# Mutating a minibinder against an Asp23/Gls24 family protein

An exposed strand beside a helix poses a mixed chemical problem: a partner must satisfy backbone hydrogen bonds, cover hydrophobic side chains and accommodate the polar groups around them. Here that surface belongs to an Asp23/Gls24 family envelope stress response protein from Candidatus Bipolaricaulota. All structures and binding effects below are computed rather than measured.

Target sequence: MARDEELIGESPEEGQISISRDVIATIAGLAAVDVAGVAPPRGGTMPRGEAVRRLVEVELSEGRVRLALKVGVLYGHAVQEVAQALQTRVKAEVEKMTALPVDEVNVEVVRVVFPEEGRRKGRSS

Starting binder, 67 residues: GSSKWSLEEVIQEAFLAMRVTFTQGPGGKMKKEIEVDEEAFRRLYEKVAREDPELAREAMERLMKML

Predicted starting complex, target first:
Amino acid sequence: MARDEELIGESPEEGQISISRDVIATIAGLAAVDVAGVAPPRGGTMPRGEAVRRLVEVELSEGRVRLALKVGVLYGHAVQEVAQALQTRVKAEVEKMTALPVDEVNVEVVRVVFPEEGRRKGRSS
Amino acid sequence: GSSKWSLEEVIQEAFLAMRVTFTQGPGGKMKKEIEVDEEAFRRLYEKVAREDPELAREAMERLMKML
């Protein structure tokens, strides 16, 4: 009679995944840059890879996530529609990848970007 | 030609005088908030309108449609 197997409830704790704010910000930023009409918040090109987290501020408290994004919007897109798409897609992707609830995704639109960055010769000569 | 304003530049500069934020309340409802630095906005408008009042007005109209 040998029944001394202990139930092992101490394998890697499910909550032991130490998901850092940087990881959350990268996931959110990658999702954000894929939304139609999203443009860089500052001059230059859109951040790529881990640099996308510069678009994102993360508040992580008691396993709950709140996100704030700063983005530009391409002219020709409605700002409200782009913001709504950002909120929906960023929340979904972060929750999917981290299994943490996202309580809010706030979006600040800081600039408008025209698809053709150079000036057209409108009224200036 | 010393005009330095295109329609696109005016819209971009005007937008920089604004803080457009979309927050979420309970239940995920979106709330749009727009704060305007009125002094900066007026300075830009007056500067542009001095050169081209129609441009200033058109830029404002297009900015408002975008919001």

The binder's first strand pairs with the target strand around V107 and V109. Its second strand faces the target helix bearing Q80 to Q87, while its first and third helices reach target F114 and Y75, respectively. Each mutant is compared with the working design, the best so far.

## M30R

Predicted engagement of the target by the M30R mutant intensifies. On the binder's second strand, methionine lies against target Q80, A83, Q84 and Q87. Arginine keeps only Q84 of these but hydrogen-bonds to target T88, which may suit this polar helix face better. Binder T23 also gains a hydrogen bond to target N106, and binder Q24 pairs its backbone with target V105. M30R is carried forward.

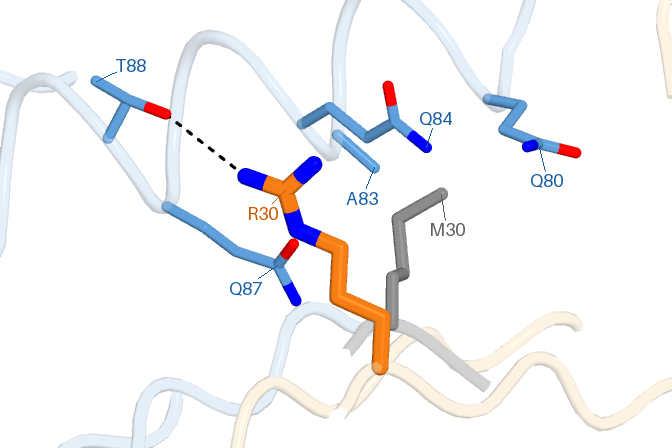
M30R beside target Q80, A83, Q84, Q87 and T88, with the old side chain gray, the new one orange and target residues blue. Each close-up shows one of several predicted models, with close polar atoms joined by dashes; the discussion ignores those that don't recur across predictions.

## Q24T + K32Q

Against the target, Q24T + K32Q is predicted to perform worse than the working design. On the first strand, threonine still touches target Q87 and bonds to V105, but no longer backbone to backbone. On the second, glutamine loses lysine's hydrogen bond to target Q80. Either loss could be responsible.

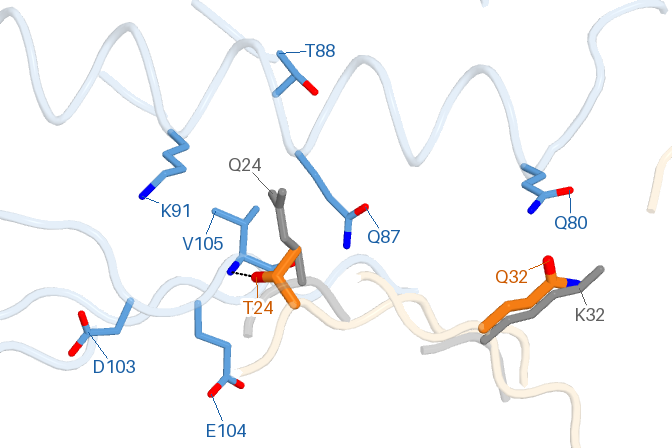
Q24T + K32Q near target Q80, Q87 and V105.

## I11Y

What I11Y does, basically, is reduce predicted binding. Isoleucine in the first helix rests on target F114, and tyrosine reaches Y75 and V112 as well. However, binder Q12 loses target F114 and binder M66 loses target Y75, so the larger ring may crowd its neighbours.

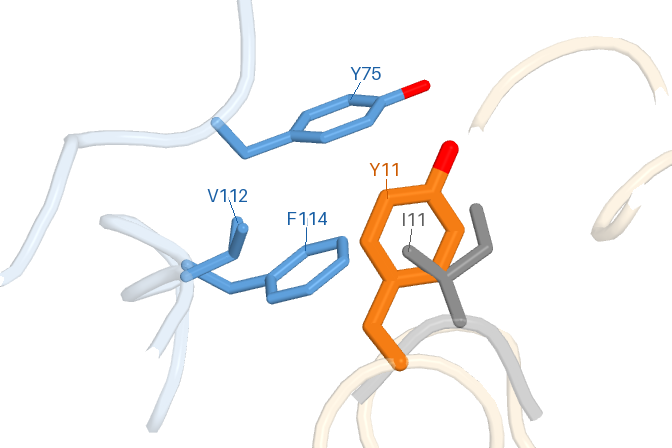
I11Y among target Y75, V112 and F114.

## E8Q + R30A

The computed outcome of E8Q + R30A is a less stable complex. In the first helix, glutamine touches target F114 as glutamate does. Alanine gives up target Q84 and the T88 hydrogen bond, and the strand bonds that arrived with arginine disappear. That makes R30A the likelier cause, though it is not tested alone.

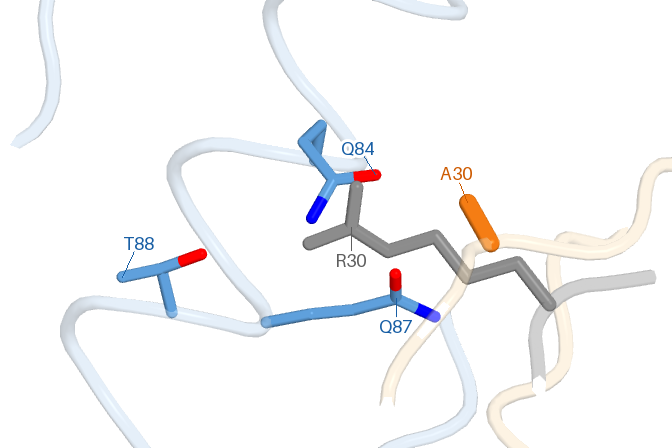
R30A opposite target Q84, Q87 and T88.

## F22K

Per the model, F22K lowers affinity sharply. This first-strand phenylalanine sits between the target's helix and strand, against V79, Q80, A83 and V109. Lysine keeps the backbone bonds but lies along target A83, Q84 and Q87, presumably leaving the hydrophobic valines poorly covered. Binder R30 and K32 also lose their hydrogen bonds to that helix.

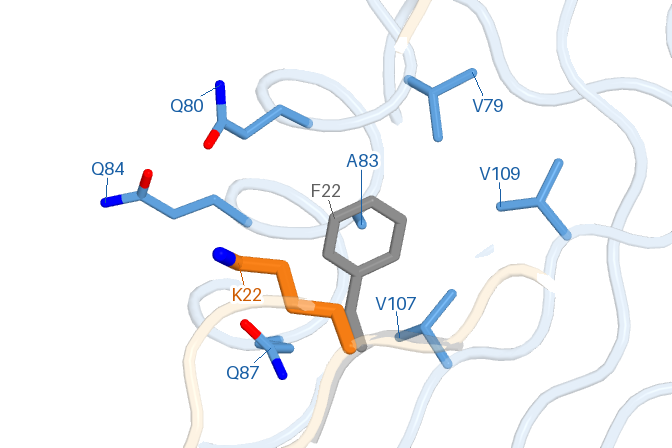
F22K with target V79, Q80, A83, Q84, Q87 and V109.

## V20Y

V20Y in the binder greatly weakens predicted binding. Both residues make the same backbone bond from the first strand to target V109, and no contact is lost, so the contacts do not explain the drop. Tyrosine may simply fit poorly where compact, strand-favoring valine sits.

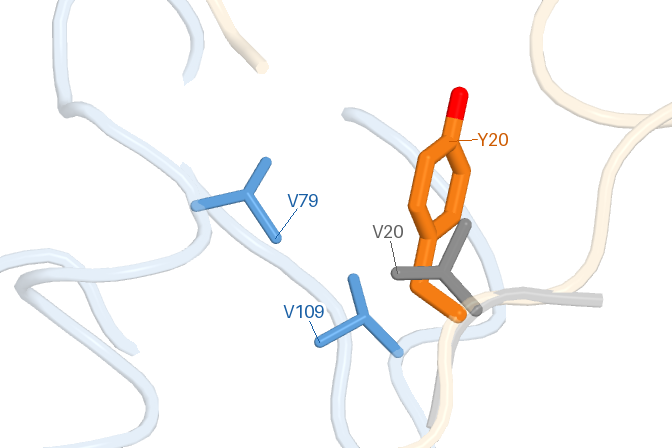
V20Y near target V79 and V109.

## R19K

Modelled engagement by the R19K mutant persists essentially unchanged. Arginine on the first strand forms a salt bridge with target E108, whereas lysine merely lies against it. Perhaps a nearby positive charge suffices, or the bridge contributes little. The working design keeps R19.

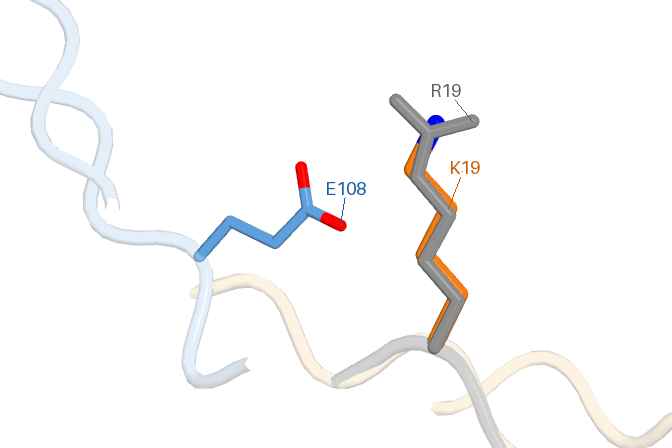
R19K beside target E108.

## F22V

The F22V mutant is predicted to perform far worse than the working design. Valine preserves the backbone bonds to target Q87 and V107, but its side chain reaches only A83, abandoning V79, Q80 and V109. Together with the lysine result, this suggests that the position needs both hydrophobicity and bulk.

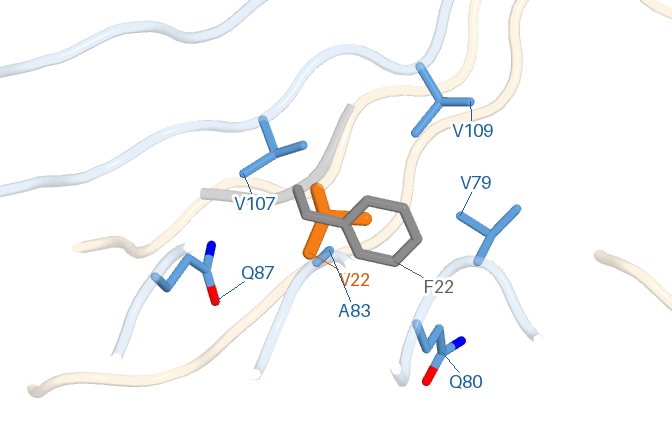
F22V amid target V79, Q80, A83 and V109.

## Q12R + Q24M

What Q12R + Q24M does is boost predicted binding. In the first helix, arginine stays on target F114 but loses glutamine's hydrogen bond to the V112 backbone. Methionine retains the strand pairing and the contact with target Q87, and adds packing against K91 and V105. Its flexible, nonpolar chain plausibly suits valine and the aliphatic stem of lysine, although neither mutation can be credited separately. Both join M30R in the working design.

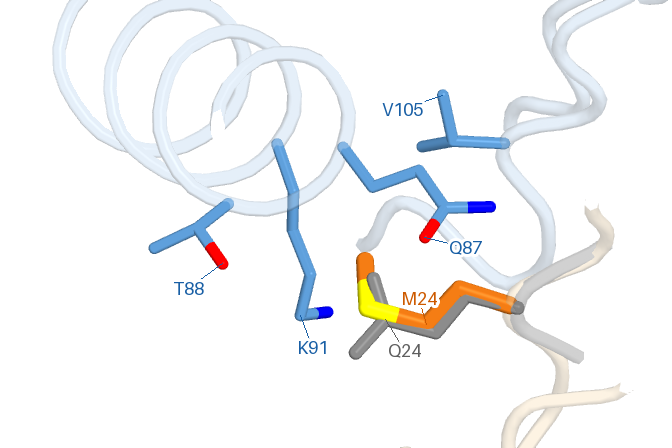
Q24M with target Q87, T88, K91 and V105.

## F22V

On this new background, the computed outcome of F22V is a severely destabilized complex. The side chain again loses target V79, Q80 and V109. Binder M24 gains a backbone hydrogen bond to target N106, which apparently cannot make up for the missing ring.

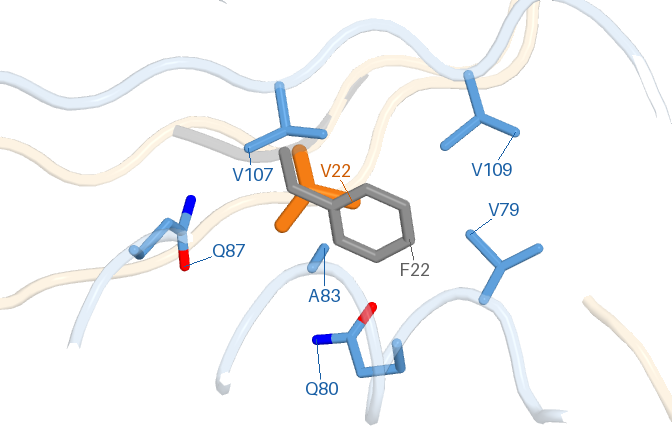
F22V facing target V79, Q80, A83 and V109.

## P26A

Per the model, P26A does not appreciably alter affinity. Proline on the first strand only grazes target D103. Alanine, which has the amide hydrogen that proline lacks, forms a backbone bond with it, and binder R62 gains a hydrogen bond to target Y75. Lost rigidity might offset these gains. P26 stays.

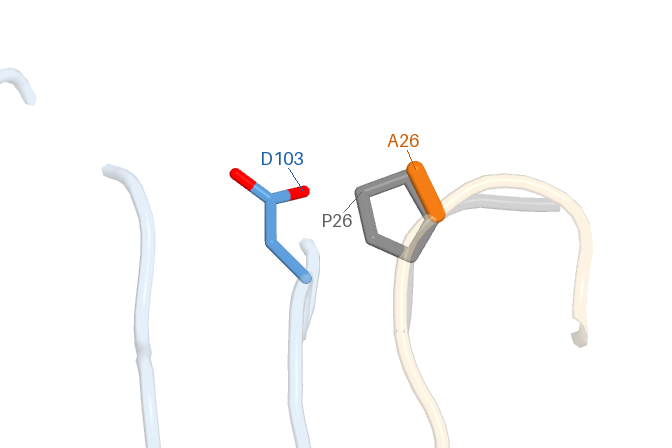
P26A next to target D103.

## R19K

R19K in the updated binder leaves predicted binding about as it is. The salt bridge to target E108 again becomes a simple contact, while binder R30 adds a hydrogen bond to the backbone of target Q84. The bridge looks dispensable, but lysine offers no advantage and is not adopted.

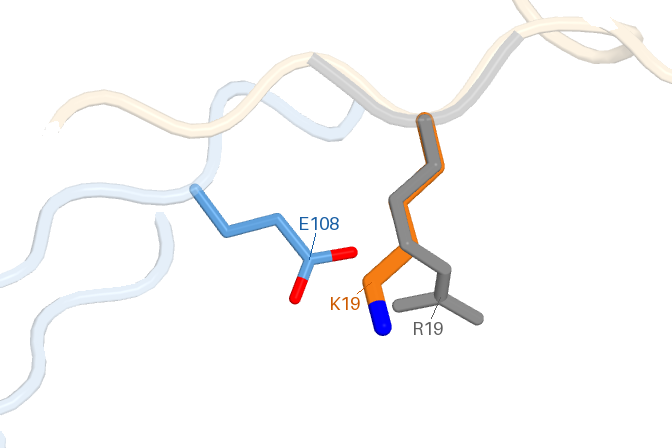
R19K alongside target E108.

## E8A + F22V

Predicted engagement by the E8A + F22V mutant wanes steeply. Alanine still touches target F114, while valine again covers only A83 of the ring's former site. F22V alone causes a large loss on this background, so there is no need to blame E8A.

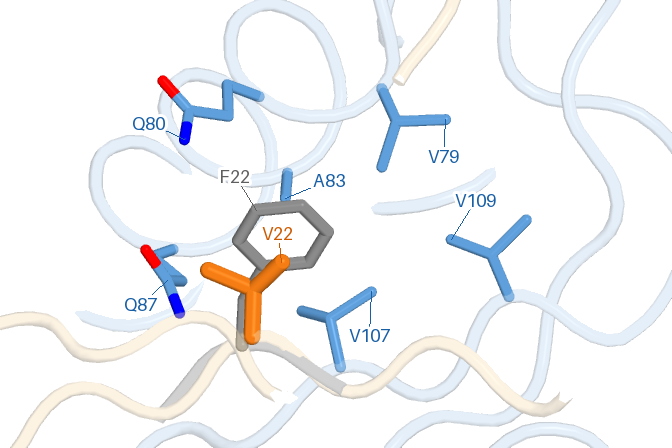
F22V with target V79, Q80, A83 and V109.

## P26A + K32Y

Against the target, P26A + K32Y is expected to perform worse than the working design. Alanine again pairs with target D103, and tyrosine leans on target Q80 without lysine's hydrogen bond. Since P26A alone is neutral, K32Y is implicated. Both replacements at binder position 32 lose this bond, suggesting that it matters.

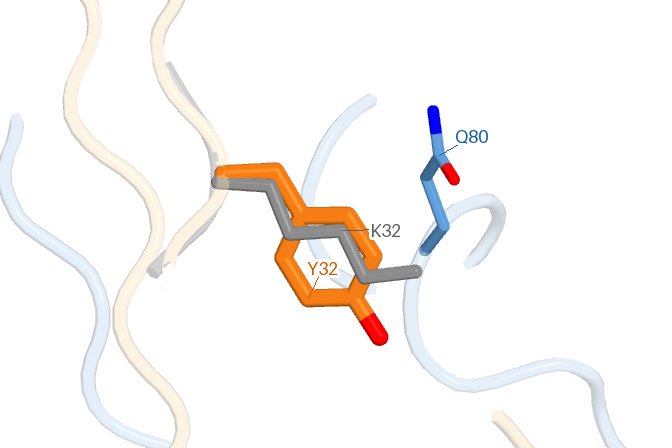
K32Y beside target Q80.

## F15M

What F15M does is reduce modelled binding. From the first helix, phenylalanine spans target V109, V110, R111 and V112, whereas methionine reaches only the last two. A broad, flat ring probably covers this strand better than a narrow chain.

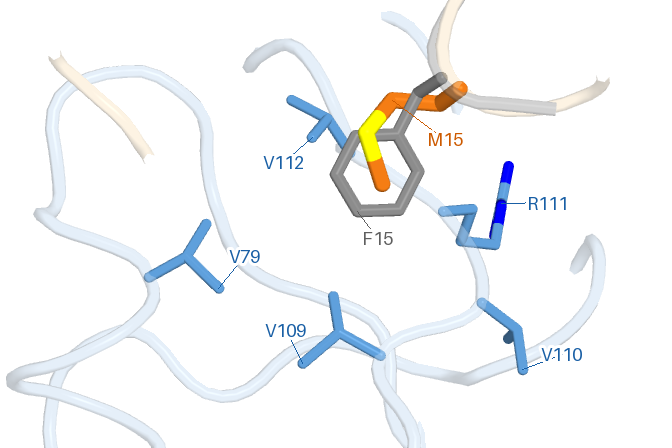
F15M over target V109, V110, R111 and V112.

## E8Q + L16K

The computed outcome of E8Q + L16K is an essentially unchanged complex. Both sit in the first helix. Glutamine maintains the contact with target F114, and lysine forfeits only leucine's glancing touch on target V110. Neither is kept, but the tolerance for E8Q supports R30A as the cause of the earlier loss.

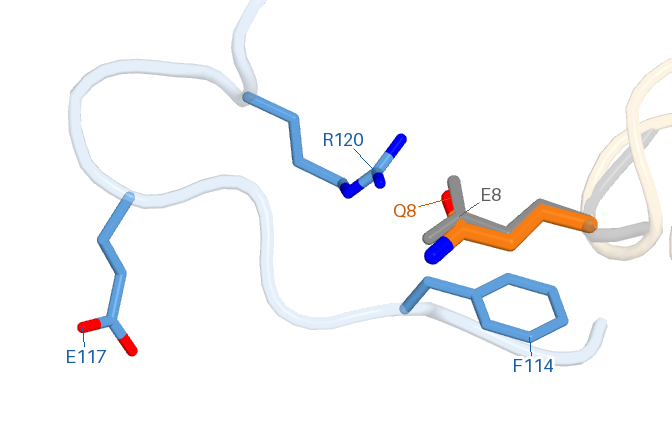
E8Q near target F114, E117 and R120.

## The resulting design

The best design overall is M30R + Q12R + Q24M. It is predicted to bind far better than the start, with a confidently modelled interface.

Final sequence: GSSKWSLEEVIREAFLAMRVTFTMGPGGKRKKEIEVDEEAFRRLYEKVAREDPELAREAMERLMKML

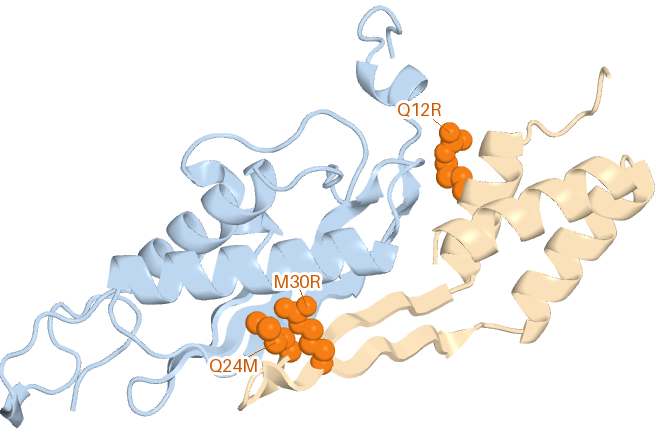
The whole final complex, with the target pale blue, the binder pale orange and binder R12, M24 and R30 as orange spheres.

## What this target wants from a binder

The predictions favor a strand that pairs through binder positions 20, 22 and 24 with target V109, V107 and V105. They favor compact valine at 20, phenylalanine at 22 to span the target's helix and strand, and another phenylalanine at 15. Methionine at 24 is favored at least in combination with arginine at 12.

Along the target helix, long, positively charged donors do best: binder R30 reaches target T88, and binder K32 reaches target Q80. Binder positions 8, 16, 19 and 26 appear more permissive.

The predictions argue against shrinking or charging binder F22, placing tyrosine at 11 or 20, and giving up the hydrogen bonds from 30 and 32. An added contact, by itself, does not guarantee better predicted binding.